Mutating a nanobody against a bacterial DUF4259 protein

Our target was a bacterial DUF4259 domain-containing protein. The site was a mostly helical surface, with basic and hydrophobic side chains beside an acidic loop.

The target sequence was: MWGERPWDNDQAADWLGGLMEKTSLPDKVRHTLRLANKGPDEETTPLLRAAAWCLIQLGHIYVWPVSELEDDLKLAIHALELVLQDEEYCYNEAIITKIKEEQKTLQERLDLICNKAS

The binder, a 125-residue nanobody, began as: QVQLVETGGGLVQTGGSLRLSCKASGRTSLLLEMGWFRQAPGKERDFVAKIDDVDDTTTYADSVKGRFTISRDNASNMVYLLMNNLKPEDTAVYYCAALSVLSEDPEFSESSAYWGQGTQVTVSS

Backbone model:
């Protein structure tokens, strides 16, 4: 055990990694996030935000595939920028504030990963 | 809901050319990939070509490389298959197919992909 997080041990990290591989959850999340590269669209907006939320919850070293994590976090941040451009989805200031908090969480995660890699 | 309609099939002589078109309508913003398959009488559907709906990356079956070209027009939701140097063994019903982000299986299958009705291509000797 090397820390206080639920996966800061071999048993939990191995189990979570196996779960990600068997479900292909990271791949499906990434495929959804890639729709952001087609531009803003009201059909994709709710899916983009839900997929980015998966990265908020599960986008950690020892949980998410390490070779994909940095790029997936960047893609999630970009996806939420497109969500913020959808004026119908962003119907009040409360939802906009929450989405900006989600972006901040993802950016902090990305910064942490980039610093730890050095 | 995505609907696919193929056009451009017909009769052509060996060595000839044909261009198939597929119009996608409905919830096309959720599409990840589009492709062409073909089915000769008494055979299973065979992969021909596919194109990524996000970045235009193309993939071809070995039997058609160098002769067939898949392309798309994003503005019109059209996918094309340009078939050159046609051979009698290219005779088949050609189907347009699309995979959505909502598909449970990332592969083109009857249950996970949207399929068109097909267009007949006949290559005469």
């Amino acid at each position: 055990m090397w820390g206080e997080r639920p996966w800061d041990n071999d048993q939990a990290a191995d189990w979570l990694g196996g779960l990600m591989e068997k479900t292909s959850l990271p791949d499906k999340v990434r495929h959804t996030l890639r729709l952001a590269n087609k531009g803003p669209d009201e059909e994709t907006t709710p899916l983009l935000r839900a997929a980015a939320w998966c990265l908020i919850q599960l986008g950690h070293i020892y949980v998410w595939p390490v070779s994909e994590l940095e790029d997936d976090l960047k893609l999630a941040i970009h996806a939420l920028e497109l969500v913020l451009q959808d004026e119908e989805y962003c119907y009040n200031e409360a939802i906009i504030t929450k989405i900006k908090e989600e972006q901040k969480t993802l950016q902090e995660r990305l910064d942490l990963i980039c610093n730890k890699a050095s | 809901q995505v609907q696919l309609v193929e056009t451009g099939g017909g009769l052509v002589q060996t060595g000839g050319s044909l261009r198939l078109s597929c119009k996608a309508s409905g919830r096309t913003s959720l599409l990840l990939e589009m492709g062409w398959f073909r089915q000769a009488p008494g055979k299973e559907r065979d992969f021909v070509a596919k194109i990524d709906d996000v970045d235009d990356t193309t993939t071809y079956a070995d039997s058609v490389k160098g002769r067939f070209t898949i392309s798309r027009d994003n503005a019109s939701n059209m996918v094309y298959l340009l078939m050159n140097n046609l051979k009698p063994e290219d005779t088949a019903v050609y189907y347009c197919a699309a995979l959505s982000v909502l598909s449970e299986d990332p592969e083109f299958s009857e249950s996970s992909a949207y399929w068109g009705q097909g267009t007949q291509v006949t290559v005469s000797s």

All the structures and outcomes you will meet were computed, and none was measured. Numbering is sequential along each chain and follows no antibody scheme. A script chose the mutations and applied them to the best design so far, the incumbent. Mutated residues always belong to the binder, and the partners they touch to the target.

We began in CDR3 with S109G and S111G, replacing serines that had no steady contact with the target. When we examined predicted binding, the result was near parity, so the starting design stayed. The glycines made no steady contact either, suggesting that these positions lay outside the interface.

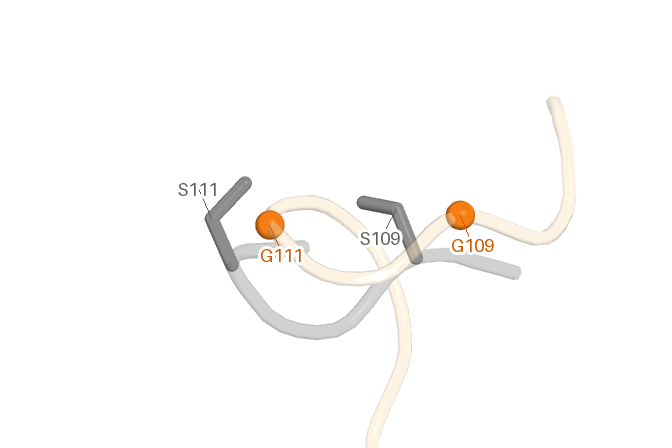
S109G and S111G are shown with old side chains gray and new ones orange; target residues, blue in close-ups, are too distant to appear. Each close-up shows one of several predicted models, with close polar atoms joined by dashes; a bond that most other predictions lack is treated as absent in the text.

Next came R27W and V54Y. In CDR1, Arg27 had formed a salt bridge with the target's Glu43, while Val54 in CDR2 rested against Arg34 and Lys38. The variant showed a large loss of predicted affinity. It could not be placed reliably, so crowding by the rings was only a guess.

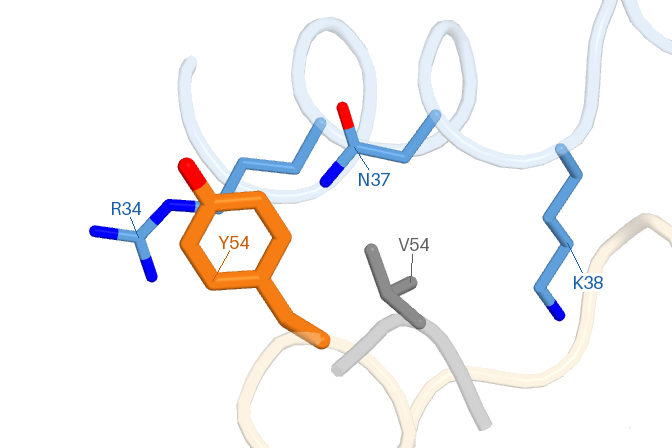
V54Y is shown with target Arg34, Asn37 and Lys38.

R27Q and L102V changed the same arginine and a CDR3 leucine that grazed the target's Leu47. This pair deserved a look because it hardly moved predicted binding, and it was not kept. Gln27 only brushed Glu43, Val102 had no steady partner, and the binder's Glu104 lost its backbone hydrogen bond to Lys28. The Arg27 salt bridge was apparently dispensable.

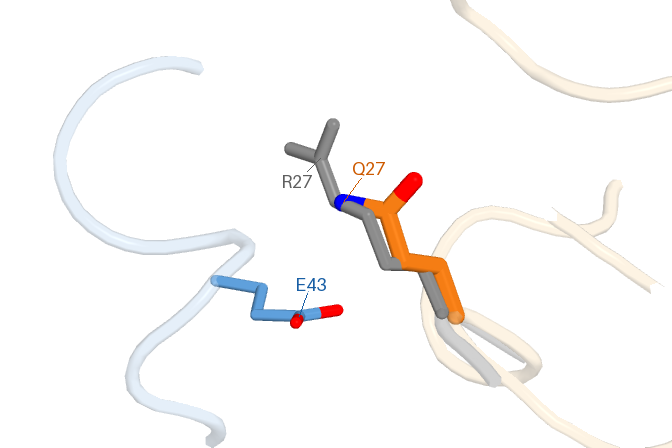
R27Q is shown with target Glu43.

L31Q and V54E replaced Leu31 of CDR1, which made a backbone hydrogen bond to the target's Lys38, and the valine lying against Arg34 and Lys38. Carrying both, the binder formed a far weaker modelled interaction than the incumbent. No dependable pose emerged, though losing two hydrophobic side chains may have contributed.

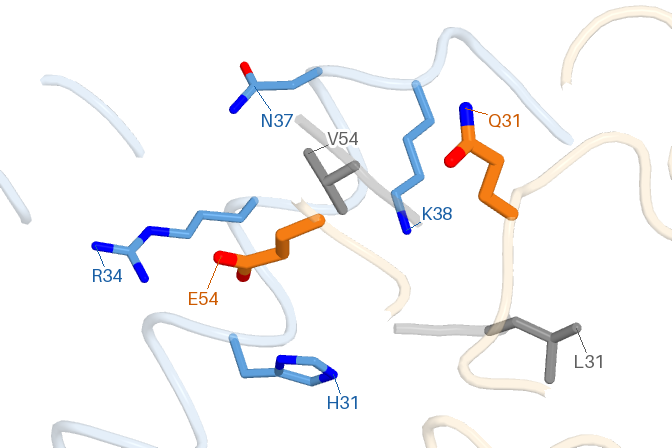
V54E and L31Q are shown with target His31, Arg34, Asn37 and Lys38.

The next step brought V101F and E104Y to CDR3. Val101 had sat against the target's Thr32 and Leu35, and Glu104 made the backbone bond to Lys28. In this variant, predicted recognition was much poorer. The pose was uncertain, but phenylalanine may have been too large to lie against the helix.

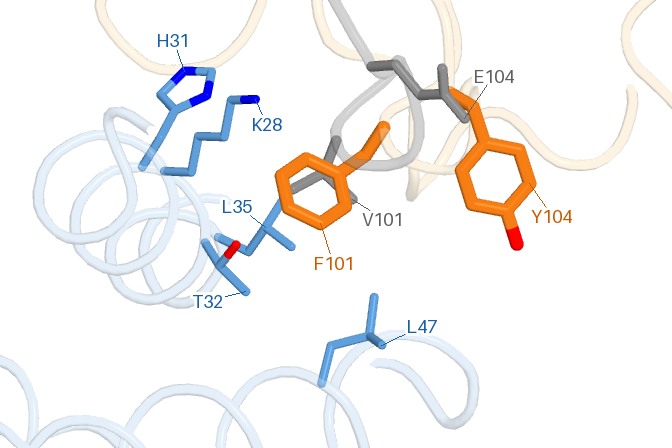
V101F and E104Y are shown with target Lys28, His31, Thr32, Leu35 and Leu47.

D52E and D53G altered CDR2 aspartates that formed salt bridges with the target's Arg34 and Lys38, respectively. Our calculations indicated that the pair strongly disfavored complex formation, and gave no reliable structure. Lengthening one acid and removing the other plausibly spoiled the match to this basic patch.

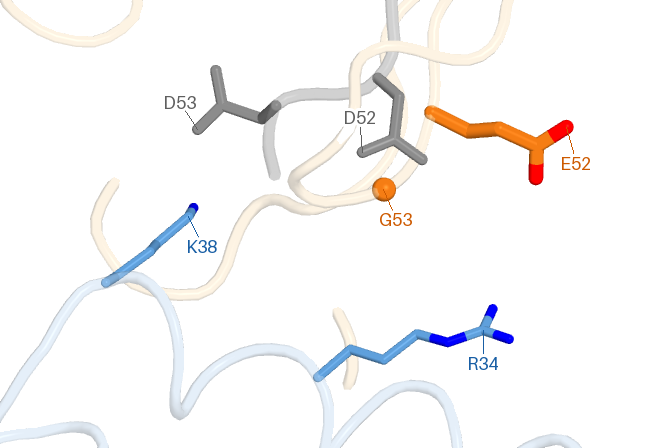
D52E and D53G are shown with target Arg34 and Lys38.

L31Q then returned with V101S, changing the leucine bonded to the target's Lys38 and the valine against Thr32 and Leu35. For predicted binding, the result was a large loss relative to the incumbent. No clear pose was found, and either polar replacement might have cost hydrophobic packing.

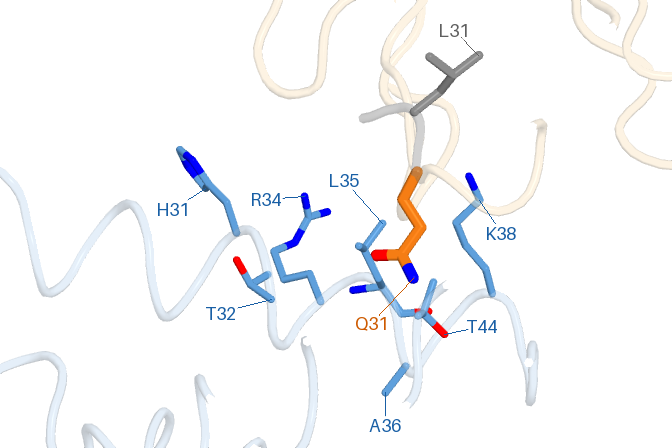
L31Q, laid onto the earlier design's pose, is shown with target residues including Leu35 and Lys38.

S29A and L32A trimmed CDR1. Ser29 had touched and hydrogen-bonded to the target's Asp41 and made a backbone bond to Lys38, while Leu32 lay against His31 and Leu35. Predicted affinity fell steeply, and the pose was unresolved. Alanine lacks both serine's hydroxyl and leucine's reach, and either could have mattered.

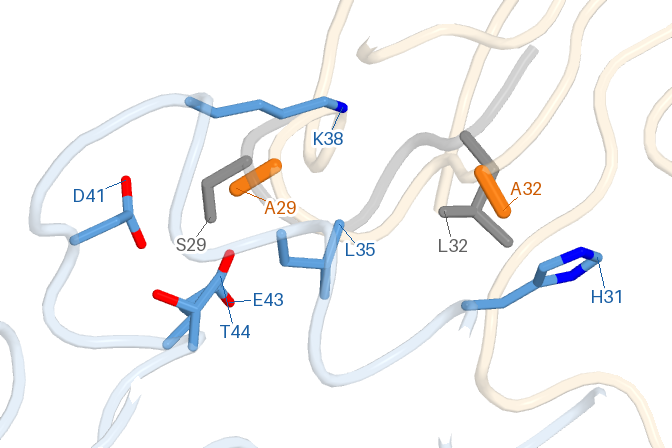
S29A and L32A are shown with target residues including His31, Leu35, Lys38 and Asp41.

L30Y and M34I also lay in CDR1. Leu30 had leaned on the target's Glu43 and Thr44, whereas Met34 had no steady partner. The pair merited attention because it improved predicted binding, and it became the incumbent. Tyr30 kept those contacts, reached Leu47 and hydrogen-bonded to the backbone of Glu43, while Ile34 stayed off the interface. Elsewhere in the binder, Ser29 shifted its packing from Asp41 to Glu43, Val54 gained Asn37, and Thr28 lost a backbone bond to Lys38. Tyrosine's long ring and polar tip offered a likely explanation, although it was never tested alone.

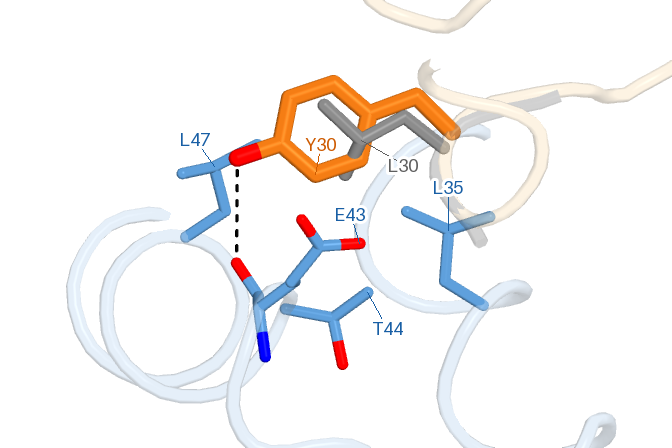
L30Y is shown with target Leu35, Glu43, Thr44 and Leu47.

On that background, L31W and L32M replaced the leucines contacting the target's Lys38 and His31, respectively. With these mutations, the binder was expected to interact far more weakly than the incumbent. Without a trustworthy pose, we could only suspect that the leucines had helped shape CDR1.

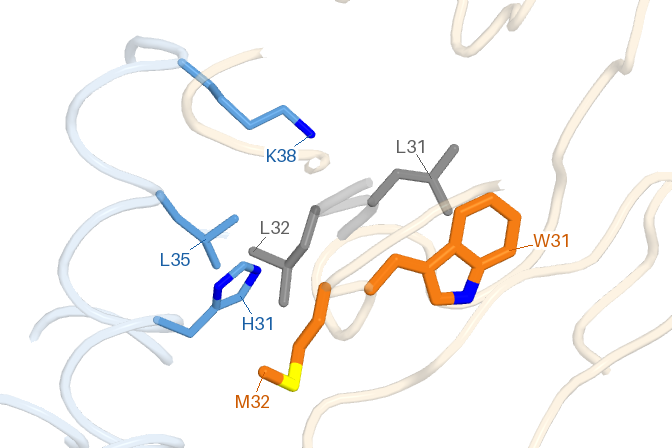
L32M and L31W are shown with target His31, Leu35 and Lys38.

V54E and P106L followed. Val54 now touched the target's Arg34, Asn37 and Lys38, and Pro106 in CDR3 just reached His31. Predicted recognition was poorer. Yet Glu54 formed a salt bridge with Arg34 and a hydrogen bond to Asn37, and Leu106 settled against Asp27, Lys28 and His31. The binder's Ser29, however, lost its backbone bond to Lys38. That loss, or the cost of crowding another acid among the CDR2 aspartates, may have outweighed the new contacts.

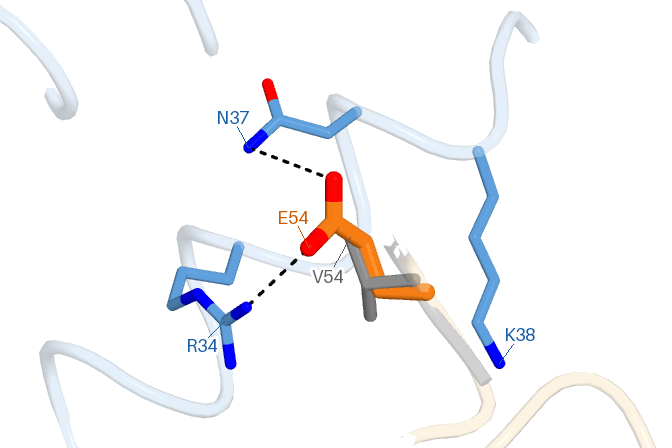
V54E is shown with target Arg34, Asn37 and Lys38.

E33Y and P106F replaced a CDR1 glutamate with no steady contact and the proline grazing the target's His31. Our calculations indicated that they favored complex formation, and both were carried forward. Tyr33 lay against His31 and hydrogen-bonded to it, while Phe106 covered Lys28 and His31. Aromatic rings can pack well against histidine and the hydrocarbon stem of lysine, so either or both may have helped.

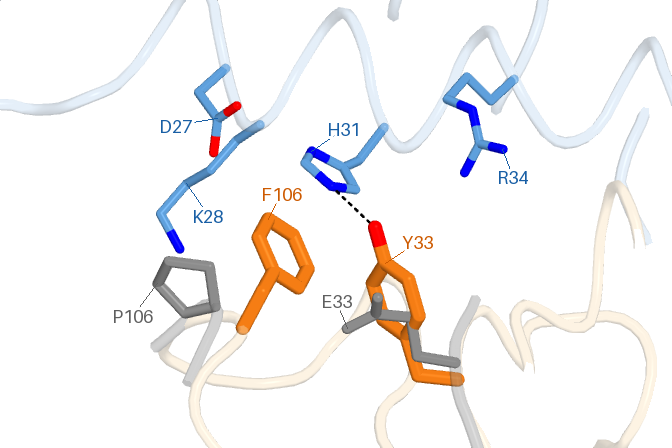
P106F and E33Y are shown with target Asp27, Lys28, His31 and Arg34.

The next step combined S29N and V101S. Ser29 had bonded to the target's Lys38, Asp41 and Glu43, and Val101 touched Thr32 and Leu35. We examined predicted binding and found a large loss. Asn29 still hydrogen-bonded to both acids but gave up the Lys38 bond and the packing against Glu43, and Ser101 retained only Leu35. Both positions seemed to fit less closely.

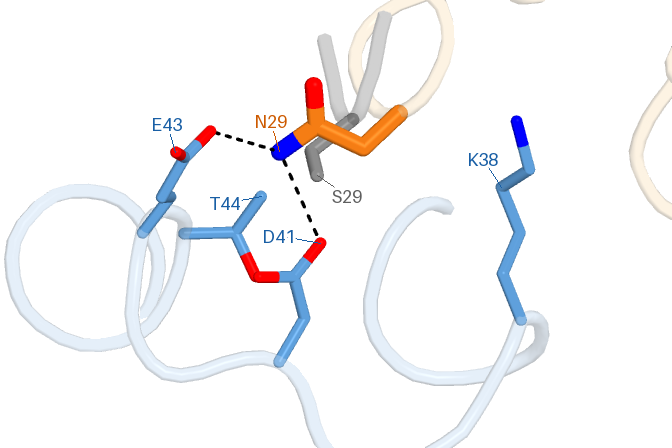
S29N is shown with target Lys38, Asp41, Glu43 and Thr44.

D105Y and F108G changed CDR3, where Asp105 skimmed the target's Lys28 and Phe108 had no steady contact. Predicted affinity dropped sharply. Neither new residue engaged the target, and the binder's Tyr33 lost its hold on His31. Perhaps one of the original residues had supported the binding loops from behind.

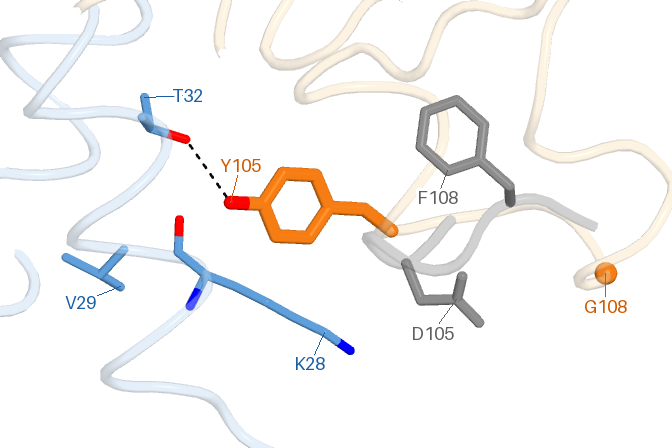
D105Y and F108G are shown with target Lys28, Val29 and Thr32, the old binder laid onto the new pose.

L31P and D105E revisited the leucine bonded to the target's Lys38 and the aspartate near Lys28. They were worth a look because they severely impaired predicted binding. No reliable pose remained. Proline restricts the backbone and lacks an amide hydrogen, so it may have distorted CDR1, though its effect was not isolated.

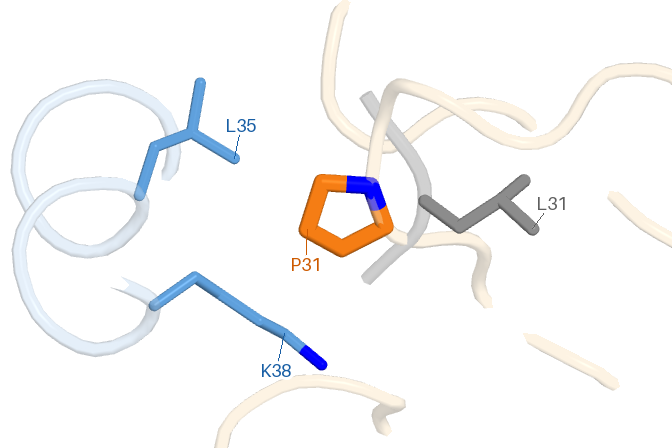
L31P is shown with target Leu35 and Lys38.

Y33G and D55F replaced the tyrosine on the target's His31 and a CDR2 aspartate salt-bridged to Arg34. Carrying them, the binder made a much weaker computed interaction than the incumbent. Gly33 had no steady contact, and Phe55 merely rested on Arg34. The binder also lost the bridge from Asp52 to Arg34 and the backbone bond from Ser29 to Lys38. Packing alone apparently could not repay these losses.

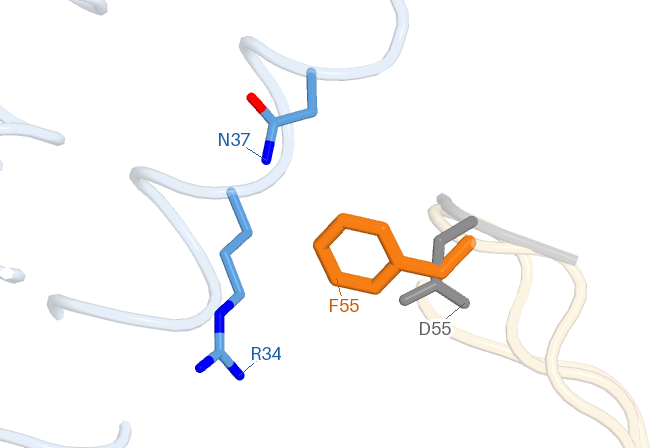
D55F is shown with target Arg34 and Asn37.

L31E and F106K put charges in place of the leucine bonded to the target's Lys38 and the ring against Lys28 and His31. Modelled recognition was far poorer, with no convincing pose. The new lysine may have repelled the target's Lys28, or position 31 may have needed leucine's shape and hydrophobicity.

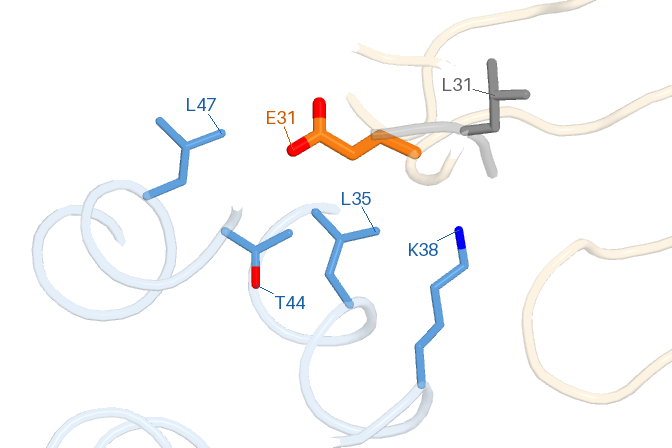
L31E, laid onto the earlier design's pose, is shown with target Leu35, Lys38, Thr44 and Leu47.

L32M and V101Q changed residues that shared the target's Leu35, with Leu32 also touching His31 and Val101 touching Thr32. By our calculations, they strongly disfavored complex formation. The binder could not be positioned with confidence, but flexible side chains may have suited this patch less well than compact, branched ones.

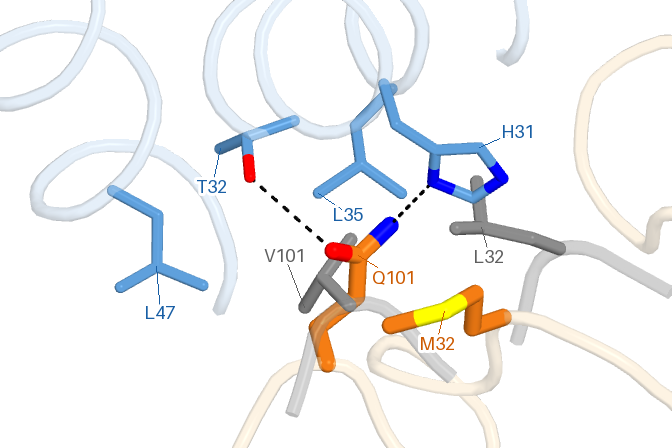
V101Q and L32M are shown with target His31, Thr32, Leu35 and Leu47.

The best design overall therefore carried L30Y, E33Y, M34I and P106F. Its predicted binding was far better than that of the starting design, and its interface was modelled with moderate confidence.

Its sequence was: QVQLVETGGGLVQTGGSLRLSCKASGRTSYLLYIGWFRQAPGKERDFVAKIDDVDDTTTYADSVKGRFTISRDNASNMVYLLMNNLKPEDTAVYYCAALSVLSEDFEFSESSAYWGQGTQVTVSS

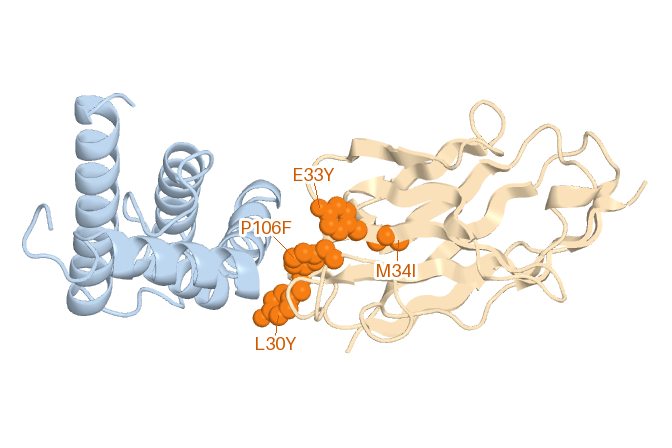
The final complex is shown with the target pale blue, the binder pale orange and the side chains that differ from the start as orange spheres.

So what did this target want from a binder? The predictions favored aromatics at binder positions 33 and 106, around the target's His31, and tyrosine at 30, spanning Glu43, Thr44 and Leu47. They favored aspartates at binder positions 52, 53 and 55 facing Arg34 and Lys38, with valine between them, and a small serine at 29 beside the acidic loop. They also favored the binder's branched Leu32 and Val101 against Leu35, and keeping Leu31, since every variant that replaced it fared badly.

The predictions argued against removing the CDR2 charges, making those hydrophobic positions polar or bulky, and assuming that residues with little contact, such as the binder's Asp105 and Phe108, were free to change. Because the mutations always came in pairs, each preference at a single position remains an inference.